The target is the SUF system FeS assembly protein from Lentisphaera.

Target sequence: MKNQLYQQTVLKHNREPRNYGDLDPCSHHAEGFNPLCGDEVKVYMQVENDEVKEIKFTGKGCAVSQASASIMTTALVGKKLDEARGQFNDFMKMASGEKQDPEGEIAAFAGISQFPSRVKCAVLSWQTFNAALEGADNTISTE

Starting binder sequence: RPLTRRERRRRILRRMASQVAAAADLLVLVAQDEDGDGGRERAEEILRQLVEHVRETIRELRRV

Co-folded model of the target and the binder:
Amino acid sequence: MKNQLYQQTVLKHNREPRNYGDLDPCSHHAEGFNPLCGDEVKVYMQVENDEVKEIKFTGKGCAVSQASASIMTTALVGKKLDEARGQFNDFMKMASGEKQDPEGEIAAFAGISQFPSRVKCAVLSWQTFNAALEGADNTISTE
Amino acid sequence: RPLTRRERRRRILRRMASQVAAAADLLVLVAQDEDGDGGRERAEEILRQLVEHVRETIRELRRV
Repeated sequence: MKNQLYQQTVLKHNREPRNYGDLDPCSHHAEGFNPLCGDEVKVYMQVENDEVKEIKFTGKGCAVSQASASIMTTALVGKKLDEARGQFNDFMKMASGEKQDPEGEIAAFAGISQFPSRVKCAVLSWQTFNAALEGADNTISTE
Repeated sequence: RPLTRRERRRRILRRMASQVAAAADLLVLVAQDEDGDGGRERAEEILRQLVEHVRETIRELRRV
């Protein structure tokens, strides 16, 4: 695993988070919360014609959770929902330890399953995205 | 129902602890690299970002 890629990617997305902010109006949104470590993420999306037209996030938390959220928004914007759900499933498999060949900046997290405490940080935004797709106005907790 | 003052303080402190732990993990990785100036630059940025989190946490605790 390339440790420098992970470090550089996490630092970049904390310094300059992509798609950070609220989105009003939005068609889907959810809030994710990790009660053990206090990480919080809110995800907002405008879905039109089966496509993620716009996606934004806010949050407070560790560097890994914030970077993962930022990267997620760049990976999902412009995607059709079936492709976006596929990327969610692939990320969750990678986080559980299954071999994946992720594209783009998601590759920085390819070895995250080796650090179980960081896995919960990395997956929070993706779980929140999935909850947002399943229904408007959801709140989820990772525990 | 809204969180109590104690619950809000607990969340703030737990989040700060998580932020410290994540920064520590990154610093360990930098220390394991033999990357010279690149490693020093990343360590400085990790610490800079952590200092900003510390400052925000202090402000939040004052508001609880």

All structures and substitution effects are inferred from computational predictions rather than measured.

## Step 1: V30→I

V30→I, in the binder's first helix, reduces predicted binding. Valine only grazes target Q7, while the larger isoleucine rests against it. Elsewhere, binder D35 reaches target Q4, and binder Q49 loses its hydrogen bond to the backbone of target L11. That loss may outweigh the added packing. The starting design remains the baseline.

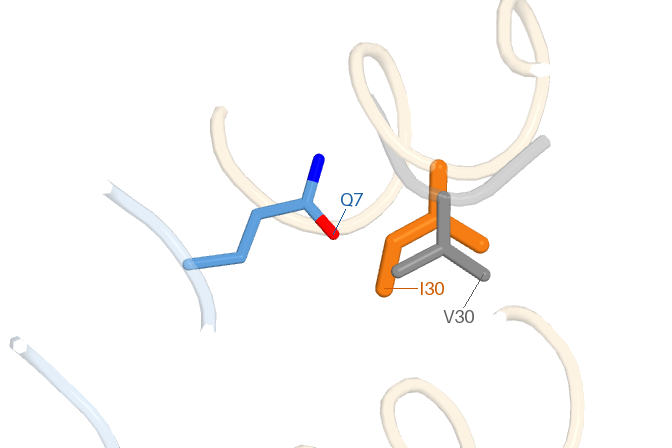
V30→I beside target Q7, with the old side chain in gray, the new one in orange and the target in blue. In every panel, a dashed line is a polar contact in that particular model; the description keeps to bonds found in a majority of the models.

## Step 2: R14→A

Predicted binding is essentially unchanged by R14→A in helix 1. The arginine's hydrogen bond to the backbone of target P35 gives way to an alanine contact with target C37, in the same loop. The bond appears dispensable, or the new packing compensates for it. The baseline keeps R14.

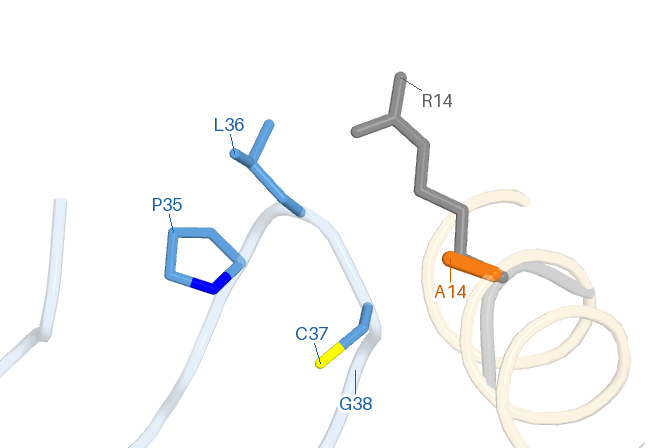
R14→A with target P35, L36, C37 and G38.

## Step 3: Q49→L

With Q49→L in helix 2, predicted binding is improved. Glutamine hydrogen-bonds to the backbone of target L11, whereas leucine lies against target N14. Binder R15 also gains a salt bridge to target E40 and a hydrogen bond to the backbone of target G38, and binder H53 meets target A63. A nonpolar side chain is cheaper to bury than an amide and may let both helices settle more favorably. This variant becomes the baseline.

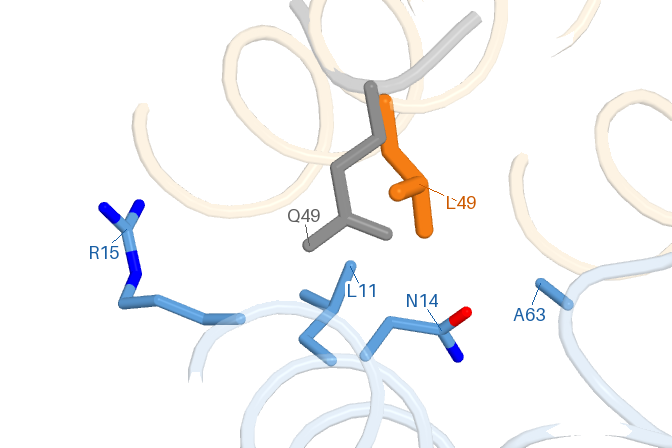
Q49→L with target L11, N14, R15 and A63.

## Step 4: L26→A, D33→S, R42→Y, L49→I

Together, L26→A, D33→S, R42→Y and L49→I reduce predicted binding. In helix 1, A26 keeps the leucine's contact with target Y6 but not with Q7. In the binder's loop, S33 loses the aspartate's hydrogen bond to Q7. In helix 2, Y42 gives up the arginine's packing against target Q4 and Q7, lies against N3 and Y6, and bonds to the backbone of Y6 and Q7. Binder I49 touches target L11 as well as N14.

Binder L29 also slips off target Y6 and Q7. Poorer coverage of this target helix is a plausible cause, though no single substitution can be blamed. The baseline stands.

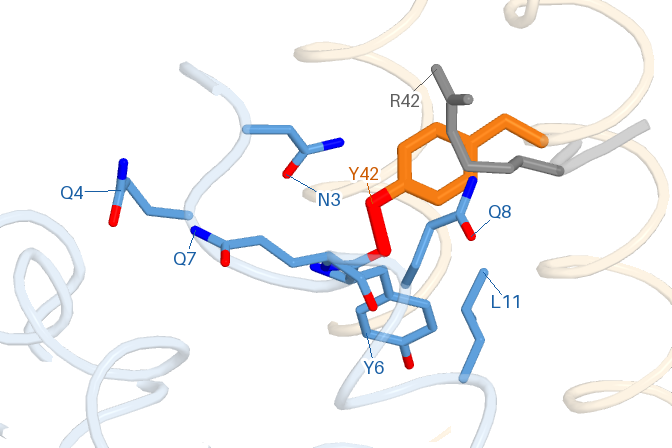
R42→Y with target N3, Q4, Y6, Q7, Q8 and L11.

## Step 5: R14→L, A22→R, E45→I, H53→K

Predicted binding is sharply reduced by the combination of R14→L, A22→R, E45→I and H53→K. The binder cannot be placed reliably, so only the old contacts offer clues. The small binder A22 sits against target C62 and R118, where arginine could bring both crowding and charge repulsion. Isoleucine cannot keep the salt bridge from binder E45 to target R15. The other substitutions alter side chains that meet target P35 and A63. None is carried forward.

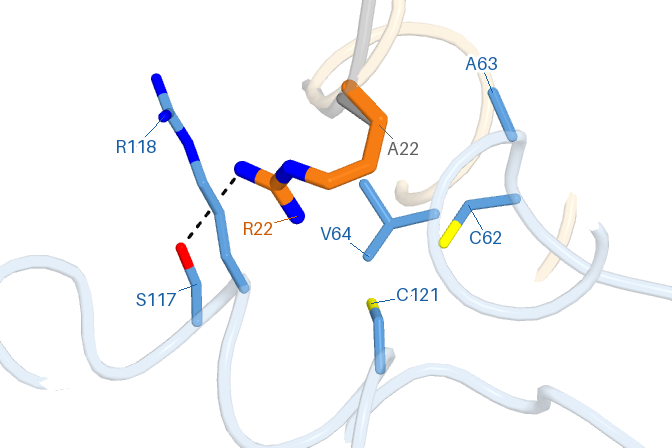
A22→R with nearby target residues, including C62, A63 and R118.

## Step 6: R15→S, S18→I, E45→D, E60→R

Combining R15→S, S18→I, E45→D and E60→R greatly reduces predicted binding, and no dependable bound arrangement emerges. In the baseline, binder R15 stretches across target G38, K60 and G61 and pairs with E40, a role serine has neither the length nor the charge to fill. Isoleucine adds bulk where binder S18 meets target C37, and aspartate shortens the acid that pairs with target R15. Binder R60 puts a positive charge where glutamate pairs with target K60. Any of these could contribute, and the baseline is retained.

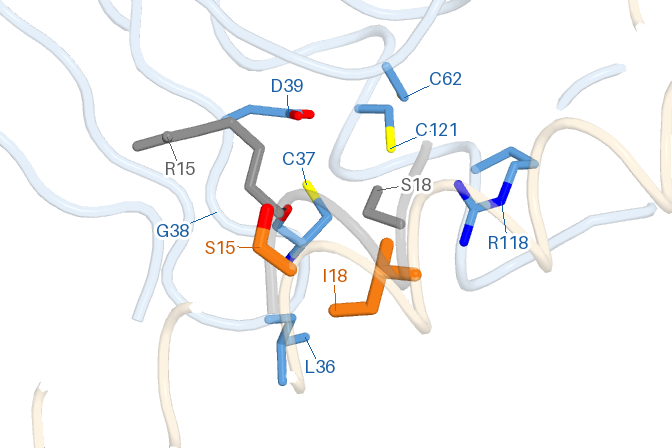
R15→S and S18→I with target residues including C37, G38 and C62.

## Step 7: R14→I, L29→F, D33→M, E45→Y

The variant with R14→I, L29→F, D33→M and E45→Y shows much reduced predicted binding. Binder I14 exchanges the hydrogen bond to target P35 for contact with C37, and F29 reaches target F115 but leaves Q7. Binder M33 cannot maintain the hydrogen bond to Q7, while Y45 lies against target L11 and R15 without the former salt bridge. The backbone hydrogen bond between binder R15 and target C37 disappears, as does the salt bridge from binder R11 to target E40. New contacts made by binder L26 and Q32 apparently do not offset these losses. The set is dropped.

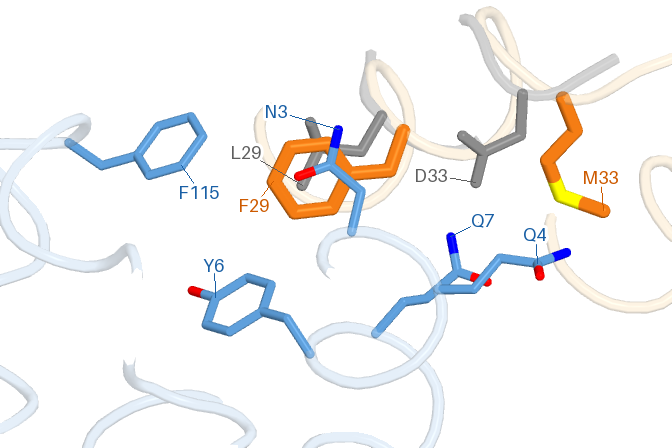
L29→F and D33→M with target N3, Q4, Y6, Q7 and F115.

## Step 8: V30→I, G39→A, I46→T, H53→F

Together, V30→I, G39→A, I46→T and H53→F improve predicted binding. Binder I30 sits more fully against target Q7 than valine does, T46 eases away from target L11, and F53 takes over the histidine's contact with target A63. Binder position 39 has no lasting target contact before or after. Elsewhere, binder Q19 gains contact with target C62, while binder R15 loses its hydrogen bond to target G38 and binder L29 leaves target N3.

Phenylalanine may suit the methyl group of A63, and alanine in place of glycine may stabilize helix 2, but neither effect is isolated. V30→I alone was unfavorable in step 1, so either its effect depends on context or the others outweigh it. All four enter the baseline.

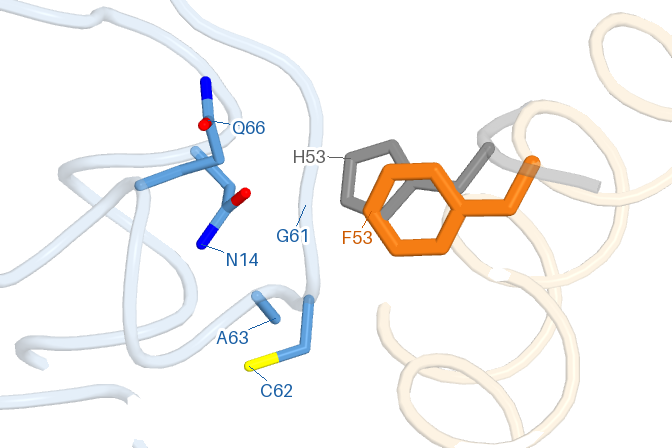
H53→F with target N14, G61, C62, A63 and Q66.

## Step 9: D33→E

Predicted binding is reduced when D33→E lengthens this acidic side chain in the binder's loop. Both residues touch target Q4 and hydrogen-bond to target Q7, so the contacts do not explain the difference. The baseline keeps D33.

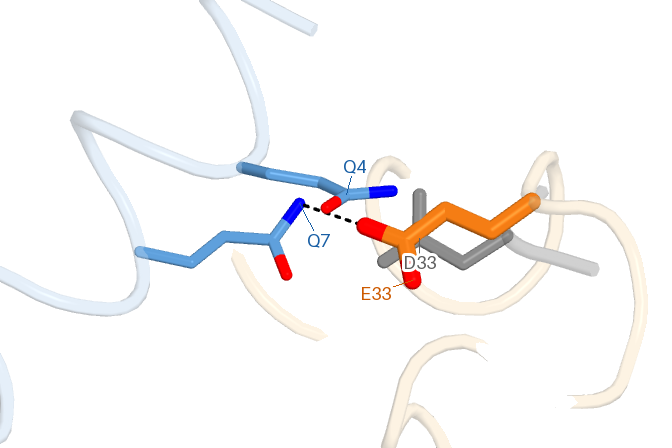
D33→E with target Q4 and Q7.

## Step 10: R11→K, L29→A, R42→A, E45→Q

R11→K, L29→A, R42→A and E45→Q leave predicted binding greatly reduced. Binder K11 preserves the arginine's contacts with target F33 and E40. Binder A29 touches target N3 and makes a backbone hydrogen bond with Q7, but no longer covers Y6 or F115. Binder A42 loses the arginine's hold on target Q4 and Q7, and binder D33 also loses its bond to Q7. At binder Q45, the salt bridge to target R15 becomes a hydrogen bond. Trimming side chains along the target's first helix probably accounts for much of the drop. The baseline stays as it is.

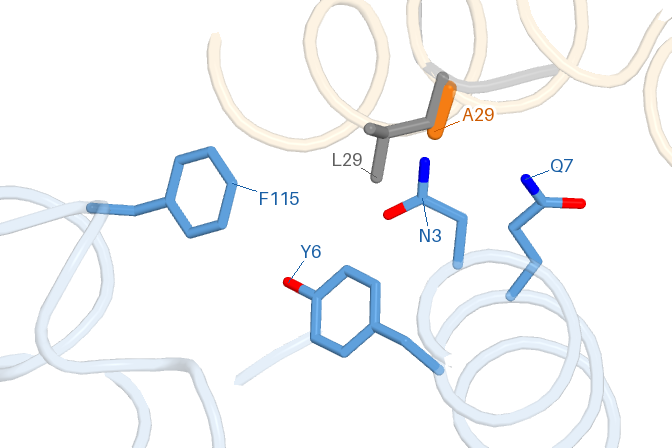
L29→A with target N3, Y6, Q7 and F115.

## Step 11: L29→K

On its own, L29→K in helix 1 sharply reduces predicted binding. Leucine nestles against target Y6, Q7 and F115, while the lysine variant has no trustworthy placement on the target. This largely aromatic patch likely favors a nonpolar partner, since burying a charge there would mean stripping away its water. L29 is retained.

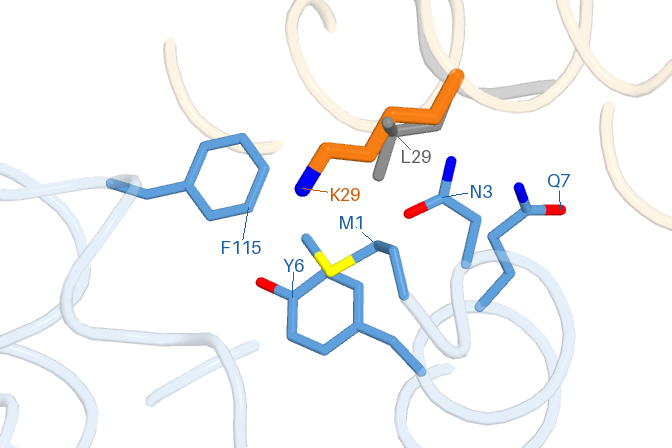
L29→K laid onto the baseline's pose, with target M1, N3, Y6, Q7 and F115.

## Step 12: R11→F, R15→Y, L29→Q, E45→L

A large reduction in predicted binding follows R11→F, R15→Y, L29→Q and E45→L. The modelled complex is too uncertain to read new contacts from. The substitutions remove the charges that link binder R11 and R15 to target E40, and binder E45 to target R15. They also put a polar amide at the position facing target Y6 and F115. Lost salt bridges and a poorer nonpolar match may both matter. None is kept.

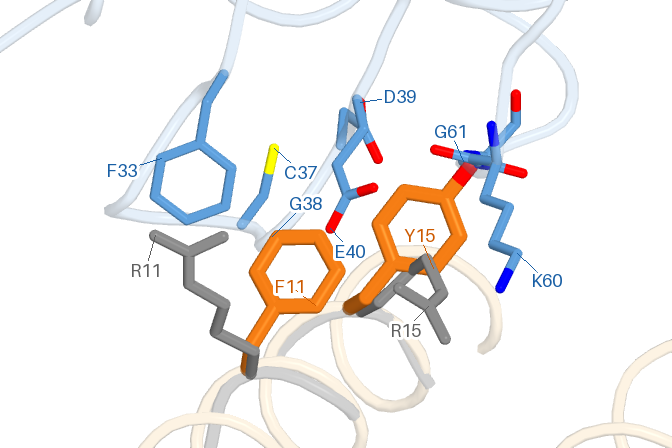
R15→Y and R11→F laid onto the baseline's pose, with target residues including F33, G38, E40 and K60.

## Step 13: R11→H, R14→K, L29→I, D33→Y

With R11→H, R14→K, L29→I and D33→Y, predicted binding is strongly reduced. Binder H11 stays on target F33 without the salt bridge to E40, and K14 only skims the target loop instead of bonding to P35. Binder I29 trades target F115 for N3. Binder Y33 also turns to N3, giving up Q4 and the hydrogen bond to Q7. Binder I30 and R42 lose packing against target Q7 and Q4, respectively. Losses at both ends of the interface may add up, and the baseline stands.

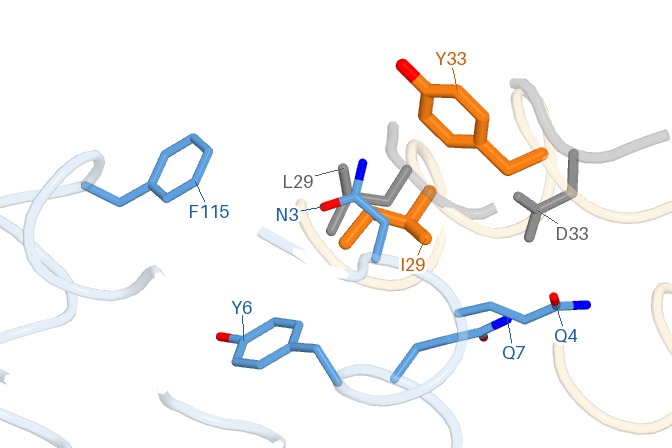
L29→I and D33→Y with target N3, Q4, Y6, Q7 and F115.

## Step 14: Q32→K

Q32→K, at the end of helix 1, leaves predicted binding about the same. Glutamine only brushes target N3 and lysine makes no persistent contact, which suggests a peripheral position. The baseline keeps Q32.

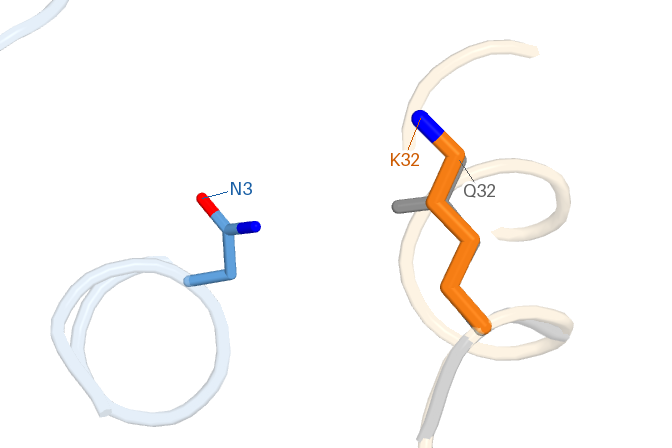
Q32→K with target N3.

## Step 15: R11→W

Predicted binding holds roughly steady with R11→W in helix 1. Tryptophan keeps the contact with target F33 and forfeits the salt bridge to E40, but spreads over target N34, P35 and G38. The broad ring may recover through packing what is lost in charge pairing. The substitution is not adopted.

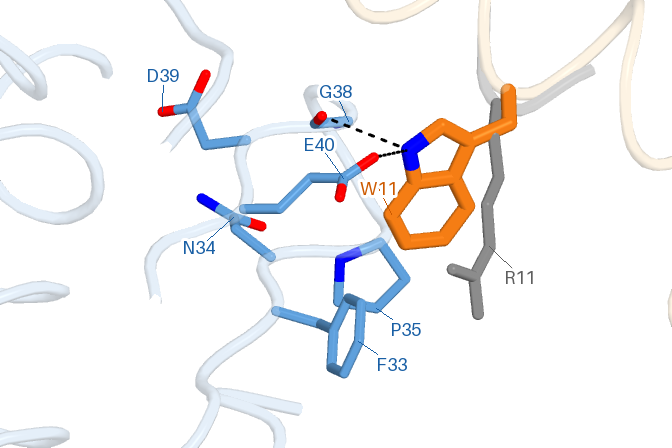
R11→W with target F33, N34, P35, G38, D39 and E40.

## Step 16: I58→L

After I58→L in helix 2, predicted binding is effectively unchanged. Neither side chain engages the target consistently, and the two are alike in size and hydrophobicity. I58 stays in the baseline.

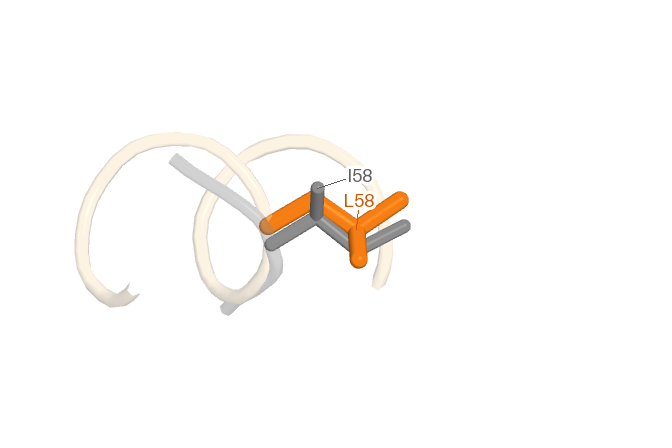
I58→L, with no target residue close enough to be drawn.

## Step 17: T46→F

T46→F in helix 2 reduces predicted binding. Threonine hardly reaches target L11, whereas phenylalanine presses against target Q7, V10 and L11. The added contact does not itself explain the result, though the ring may be too bulky to fit comfortably against this helix. T46 is retained.

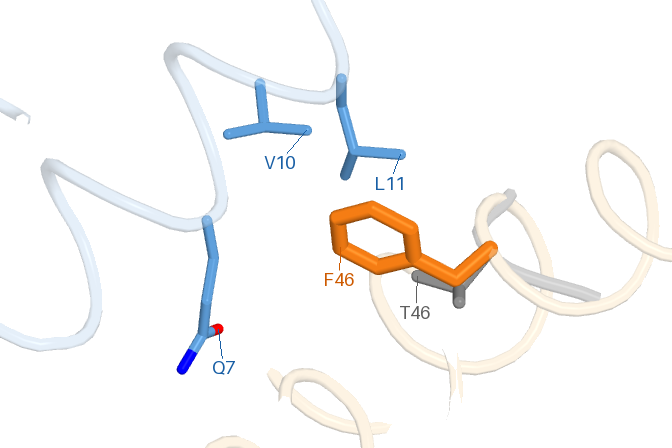
T46→F with target Q7, V10 and L11.

## Step 18: L26→E, D33→N, F53→V, E60→L

Predicted binding is greatly reduced by L26→E, D33→N, F53→V and E60→L, and the binder's position becomes uncertain. Glutamate introduces a charge where binder L26 covers target Y6 and Q7, and asparagine neutralizes the acid that bonds to Q7. Valine offers target A63 less surface than phenylalanine, and leucine cannot form the salt bridge to target K60. These possible costs cannot be separated. The set is dropped.

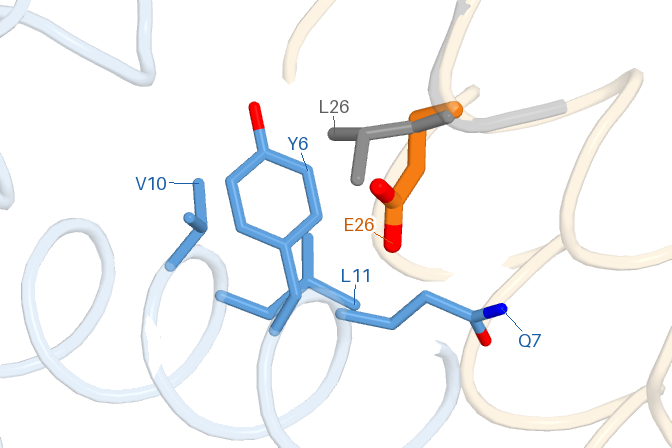
L26→E laid onto the baseline's pose, with target Y6, Q7, V10 and L11.

## Step 19: V28→G

V28→G in helix 1 makes no appreciable difference to predicted binding. Neither residue has a stable target contact. Glycine can destabilize a helix, but no such cost is evident in this outcome. The baseline keeps V28.

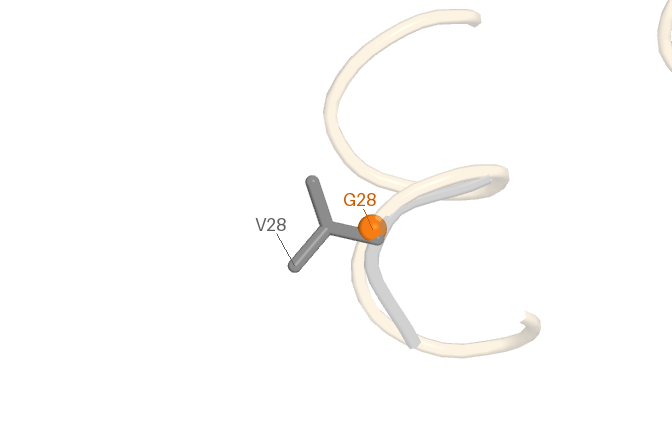
V28→G, with no target residue near enough to be shown.

## Final design

The best design is the baseline set in step 8. It carries V30→I, G39→A, I46→T, Q49→L and H53→F, has a confidently modelled interface, and shows greatly improved predicted binding over the start.

Final binder sequence: RPLTRRERRRRILRRMASQVAAAADLLVLIAQDEDGDGARERAEETLRLLVEFVRETIRELRRV

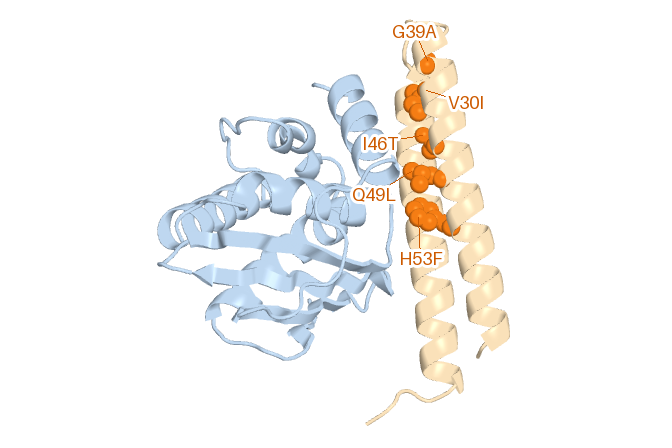
The whole final complex, with the target in pale blue, the binder in pale orange and side chains that differ from the start as orange spheres.

## What the predictions favor

Along the target's first helix, the predictions favor nonpolar cover bordered by polar partners. Binder L26 and L29 cover target Y6 and Q7, with L29 also reaching F115. Binder D33 and R42 hydrogen-bond to Q7, and binder E45 pairs with target R15. Single substitutions support leucine over lysine at binder position 29, aspartate over glutamate at 33, and leucine over glutamine at 49, facing target N14.

Across the target's loops and strands, the favored design uses binder R15 to bond with the backbone of target C37 and pair with E40. Small residues at binder positions 18 and 22 fit against target C37 and C62, binder Q19 bonds to target G61, and binder F53 covers target A63. Acids at binder positions 25 and 60 complement target R118 and K60. These preferences are less certain because they rest on modelled contacts or combined substitutions. There is more freedom at binder position 11, which accepts tryptophan, at 14, which accepts alanine, and at the peripheral positions 28, 32 and 58.

The predictions argue against a positive charge at binder position 29, a bulky ring at 46, and combinations that strip away salt bridges or the contacts around target Y6 and Q7.